Designing a minibinder against L-rhamnose mutarotase

The target is L-rhamnose mutarotase from Phaeobacter sp. HF9A: MIQRVGRVIGIKPEGIARYKELHSKPWPEIIERLKERNIQNFSIFLREPENLLFSYWEYTGSDYEADFARNSEDQQSKEWWNITSSLQSPLDSKAKDDWWSPMEQVFFQE

The starting binder has 81 residues: SRPLSPEDRAFLEELEERQAALEADPEVTLDDAYKVRDDLLDLMAANPDATPEDRARMEALLARVNELMFELAVKHGVPMF

The site combines a helical stretch of the target, including Lys78, Trp81 and Ser85, with strand residues such as Arg7 and Trp57 and a loop running through Asp97 and Trp100. The binder meets it with its second and third helices and its tail. Every structure and binding effect here is computed, not measured.

Problem: What is the expected effect of glutamate in place of Leu41, on the binder's second helix?

Solution: Binding is expected to hold steady. Leucine only grazes the target's Ser86, and glutamate merely brushes Ser86 and Lys12. Elsewhere, the binder gains contacts with Asp97 but loses its salt bridge to Lys12. Leucine stays.

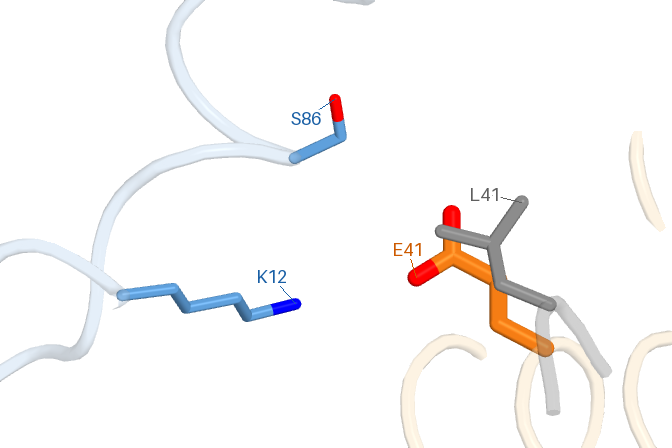
Glutamate in place of Leu41 near the target's Lys12 and Ser86, with the old side chain gray, the new one orange and target residues blue. Only one of the repeated predictions is pictured each time, with dashes for its possible hydrogen bonds; the description keeps to bonds found in a majority of the models.

Problem: Would serine in place of Leu41 hurt the binder's grip?

Solution: No, predicted binding is about the same. Serine makes no lasting target contact, which suggests this position contributes little. Leucine stays again.

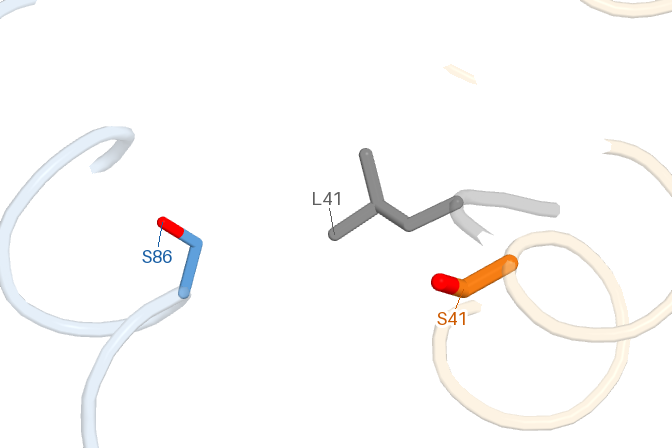
Serine in place of Leu41, with the target's Ser86.

Problem: Does asparagine in place of His76, on the third helix, measure up to the best design so far?

Solution: Yes, it roughly matches it in the prediction. Histidine rests against the target's Asp97, while asparagine hydrogen bonds to that residue's backbone. The trade seems even, and histidine remains.

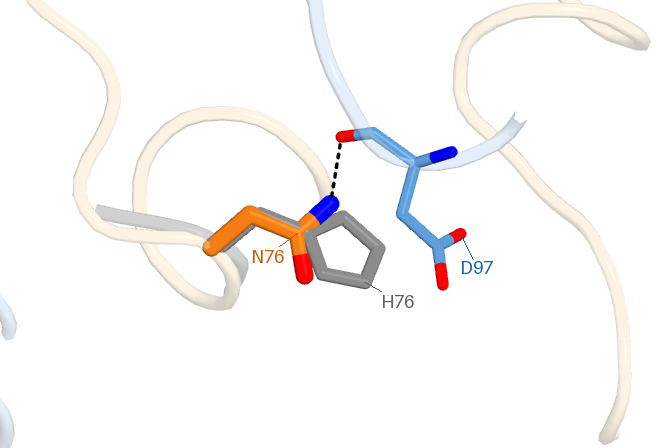
Asparagine in place of His76, with the target's Asp97.

Problem: What's the likely effect of glutamine in place of Pro79, in the tail?

Solution: A predicted gain in binding. Proline lies against the target's Arg7, Trp57 and Trp100, with a backbone hydrogen bond to Trp100. Glutamine keeps all of that, reaches Phe42 and hydrogen bonds to Arg7 and Ser55. Its amide can both donate and accept hydrogen bonds, probably satisfying polar groups that proline's ring cannot. Gln79 joins the best design so far.

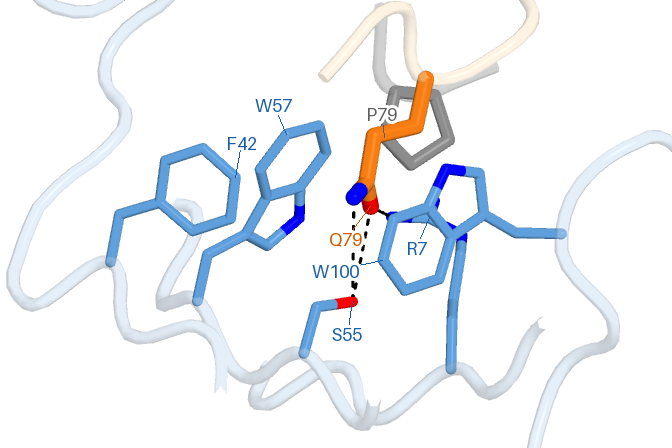
Glutamine in place of Pro79, among the target's Arg7, Phe42, Ser55, Trp57 and Trp100.

Problem: How should lysine in place of Met80, the next tail residue, affect binding?

Solution: It is expected to diminish binding sharply. Methionine leans on the target's Trp81, and its backbone hydrogen bonds to Trp80 and Thr84. With lysine, no reliable bound arrangement emerges. A positive charge near the target's Arg37 may be the trouble. The swap is dropped.

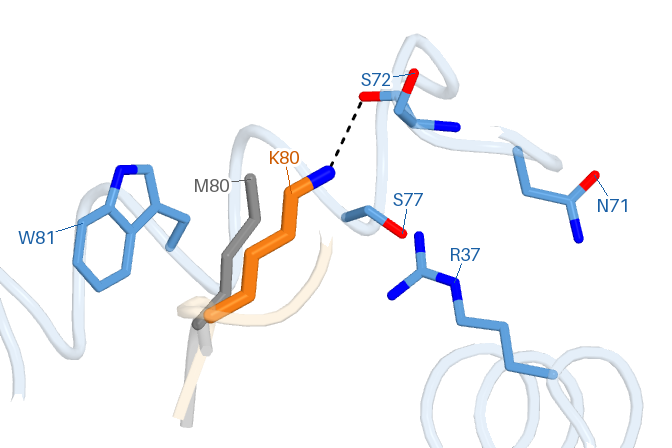
Lysine in place of Met80, with the target's Arg37, Asn71, Ser72, Ser77 and Trp81.

Problem: Would isoleucine in place of the binder's Arg37, on the second helix, loosen its hold?

Solution: Yes, modelled binding weakens. Arginine hydrogen bonds to both the side chain and backbone of the target's Ser85 and touches Ser86. Isoleucine, shorter and nonpolar, loses these contacts, which likely explains the decline. Arginine stays.

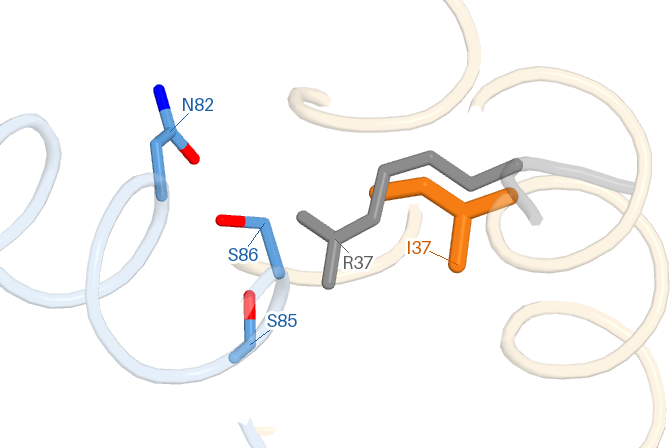
Isoleucine in place of Arg37, with the target's Asn82, Ser85 and Ser86.

Problem: Does a variant with histidine in place of Glu67, methionine in place of Phe70 and lysine in place of Gln79 equal the best design so far?

Solution: No, it is predicted to fall far short. On the third helix, Glu67 had formed a salt bridge with the target's Lys78, while Phe70 sat against Glu73, Ser77, Lys78 and Trp81. Both are replaced along with the tail's hydrogen-bonding amide, and the variant has no dependable placement. No single swap can be blamed, and none is kept.

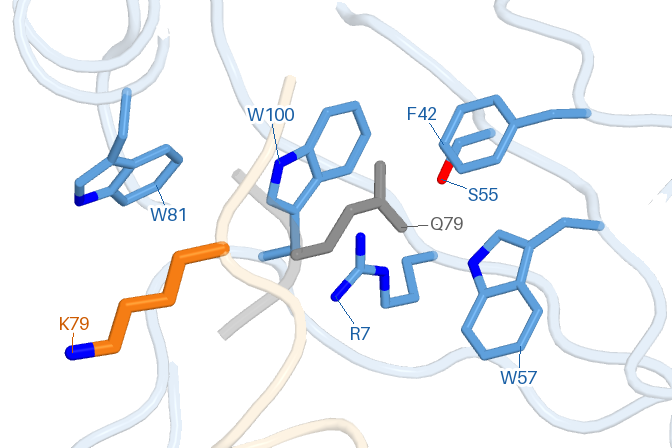
Lysine in place of Gln79, with the target's Arg7, Phe42, Ser55, Trp57, Trp81 and Trp100.

Problem: What's the likely effect of alanine in place of Glu7, glutamine in place of Arg37 and glutamine in place of Met80?

Solution: Likely a gain in predicted binding. Position 7, on the first helix, has no steady target contact before or after. Gln37 retains a hydrogen bond to the target's Ser85, and Gln80 preserves methionine's backbone bonds and its contact with Trp81. The binder's Leu41 also settles against Ser86. These modest changes don't reveal which swap helps, and all three carry forward.

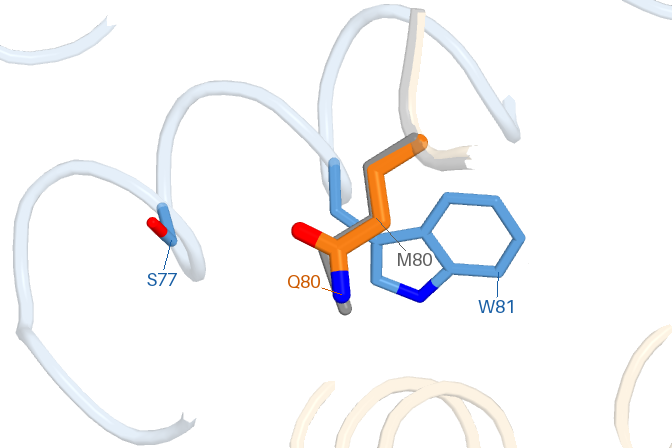
Glutamine in place of Met80, with the target's Ser77 and Trp81.

Problem: What should we expect from methionine in place of Gln37, tryptophan in place of Asp38 and arginine in place of Gln79?

Solution: A large drop in computed binding. Met37 touches the target's Ser86 but gives up the Ser85 hydrogen bond. Beside it, Trp38 lies against Lys12 and Ser89, forfeiting aspartate's salt bridge to Lys12. Arg79 retains only Trp57 of glutamine's partners. Any of these lost polar pairings could contribute, and the step is discarded.

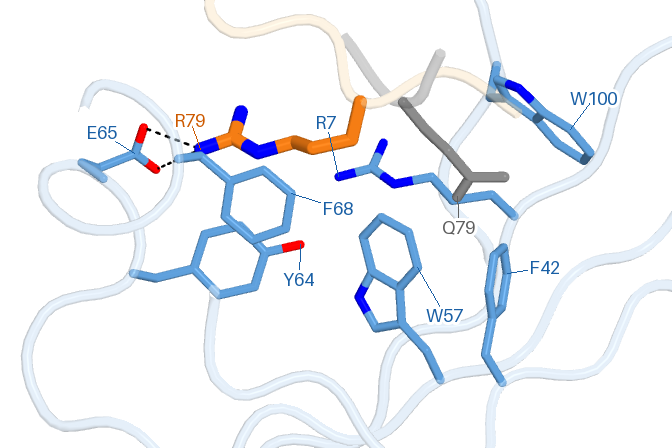
Arginine in place of Gln79, with target residues including Arg7, Phe42, Trp57 and Trp100.

Problem: Would glutamate in place of Asp31, arginine in place of Gln80 and isoleucine in place of Phe81 hurt binding?

Solution: Yes, the model predicts a weaker grip. On the second helix, Asp31's salt bridge to the target's Lys94 fades to a glancing contact. Arg80 loses the backbone bonds to Trp80 and Thr84 and brings its charge close to the target's Arg37. At the tail's tip, isoleucine keeps Phe42 and Trp80 but exchanges Ile30 and Leu34 for neighbours including His23 and Ile44. The effects can't be separated, and none of the swaps stays.

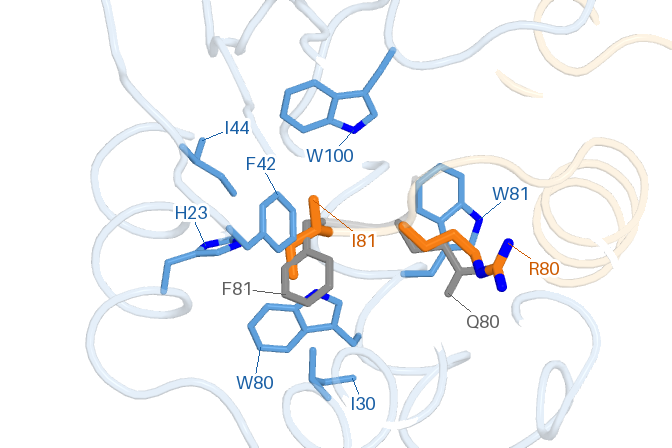
Isoleucine in place of Phe81 and arginine in place of Gln80, with target residues including His23, Ile30, Phe42, Ile44, Trp80 and Trp81.

Problem: Does arginine in place of Phe70 keep pace with the best design so far?

Solution: No, its predicted binding is far weaker. Arginine still touches the target's Lys78 and Trp81, but loses Glu73 and Ser77, and the binder's Glu67 no longer pairs with Lys78. Putting a positive charge beside that lysine, where a neutral ring had fitted, probably disrupts the patch. Phenylalanine remains.

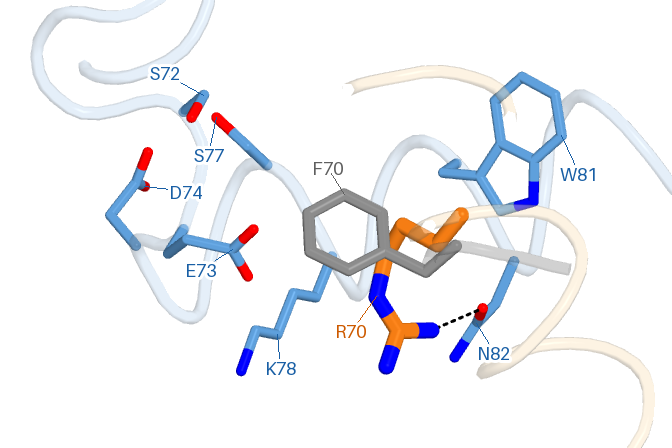
Arginine in place of Phe70, with target residues including Glu73, Ser77, Lys78 and Trp81.

Problem: What's the likely effect of arginine in place of Leu41, histidine in place of Phe70 and glutamate in place of Ala73?

Solution: A heavy predicted loss, with no trustworthy bound structure. Leu41 had touched the target's Ser86, while Phe70 and Ala73 both met Trp81 from the third helix. More polar side chains may suit that tryptophan poorly, though this step isolates none of them. All are dropped.

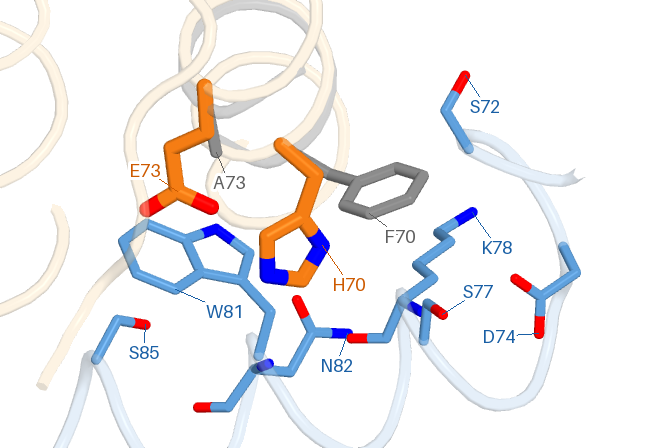
Histidine in place of Phe70 and glutamate in place of Ala73, laid onto the earlier pose near the target's Ser77, Lys78 and Trp81.

Problem: How should asparagine in place of Leu30, tyrosine in place of Glu67 and arginine in place of Gln79 affect binding?

Solution: They are expected to diminish it greatly. The binder docks differently, and position 30, on the second helix, loses its contact with the target's Trp99. Tyr67 bonds to the backbone of Arg4 instead of pairing with Lys78. Arg79 keeps the Trp100 backbone bond but leaves Arg7 and Ser55 and rests on Trp81. The cause can't be pinned on one swap, and none is retained.

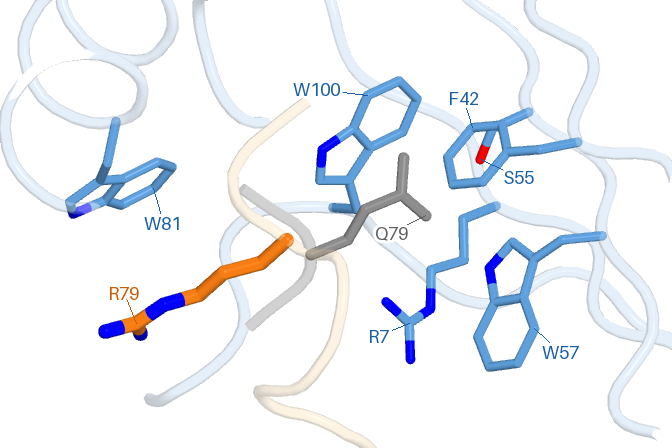
Arginine in place of Gln79, with the target's Arg7, Phe42, Ser55, Trp57, Trp81 and Trp100.

Problem: Would arginine in place of Glu67 weaken the binder's grip?

Solution: Yes, severely, according to the prediction. The salt bridge to the target's Lys78 disappears, and the binder shifts to another pose, where arginine hydrogen bonds to Gln3 and the backbone of Arg4. Reversing the charge likely turns attraction to Lys78 into repulsion. Glutamate stays.

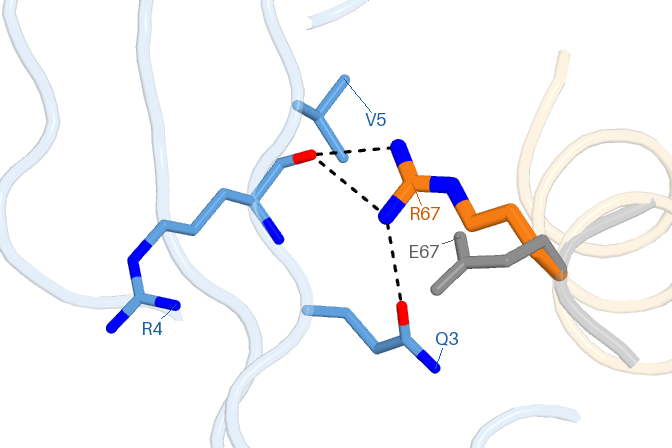
Arginine in place of Glu67, with the old binder laid onto the new pose beside the target's Gln3, Arg4 and Val5.

Problem: Does proline in place of Glu71, on the third helix, measure up to the best design so far?

Solution: Yes, and it is predicted to surpass it. Glutamate has no lasting target contact, and proline only skims the target's Glu73. Farther off, the binder's Leu30 and Asp31 gain backbone hydrogen bonds to Asp97, while contacts with Lys96, Trp99 and Trp81 are lost. Proline often bends helices and might reseat the binder, but the contacts don't clearly explain the gain. Pro71 carries forward.

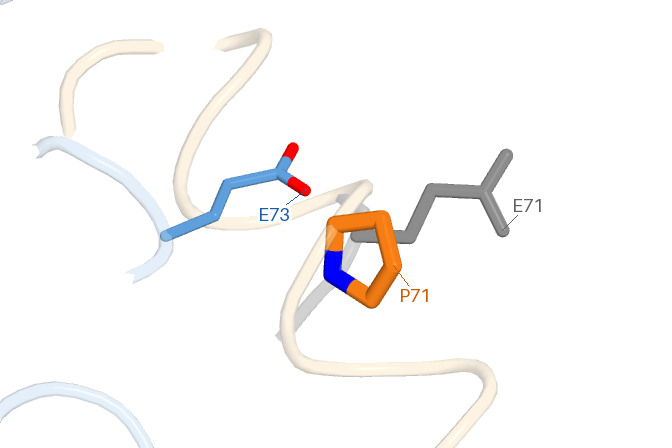
Proline in place of Glu71, with the target's Glu73.

Problem: What's the likely effect of tyrosine in place of His76?

Solution: No real change in predicted binding. Tyrosine keeps histidine's contact with the target's Asp97 and adds a hydrogen bond to it, and the binder's Thr29 gains one too. As with asparagine, an extra bond here seems to buy little. Histidine stays.

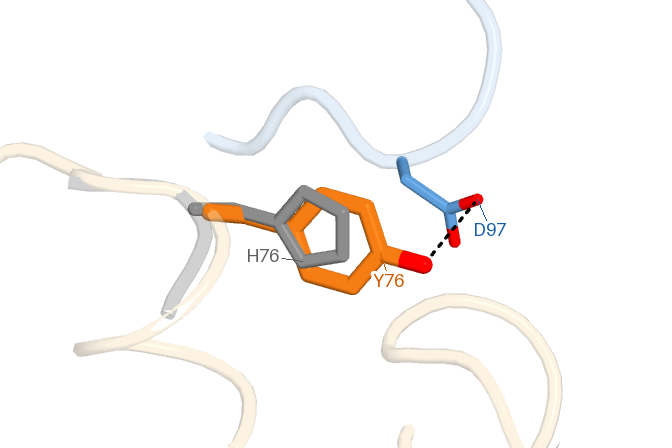
Tyrosine in place of His76, with the target's Asp97.

The best design overall carries Ala7, Gln37, Pro71, Gln79 and Gln80. It is predicted to bind far better than the start, with a confidently modelled interface.

Its sequence is: SRPLSPADRAFLEELEERQAALEADPEVTLDDAYKVQDDLLDLMAANPDATPEDRARMEALLARVNELMFPLAVKHGVQQF

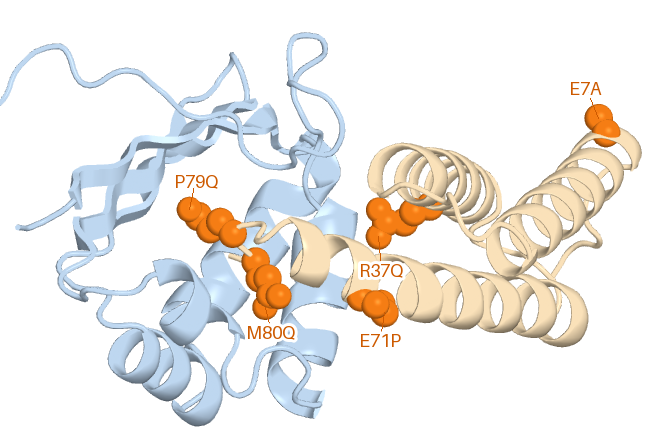
The final complex, with the target pale blue, the binder pale orange and side chains that differ from the start as orange spheres.

What does this target want? The predictions favor a neutral amide at binder position 79, bonding to the target's Arg7 and Ser55, and an uncharged residue at 80 against Trp81. On the third helix they favor Glu67 opposite Lys78, the ring of Phe70 against Trp81 and, for unclear reasons, proline at 71. Position 37 appears to need a hydrogen bond to Ser85.

The final model also pairs the binder's Asp31 and Asp38 with the target's Lys94 and Lys12, and tucks its Phe81 among Ile30, Leu34, Phe42 and Trp80, though none of these three was swapped alone. Positions 41 and 76 tolerate the single swaps tried. The predictions argue against positive charge at 67, 70 and 80, and probably at 79, where it appears only alongside other swaps.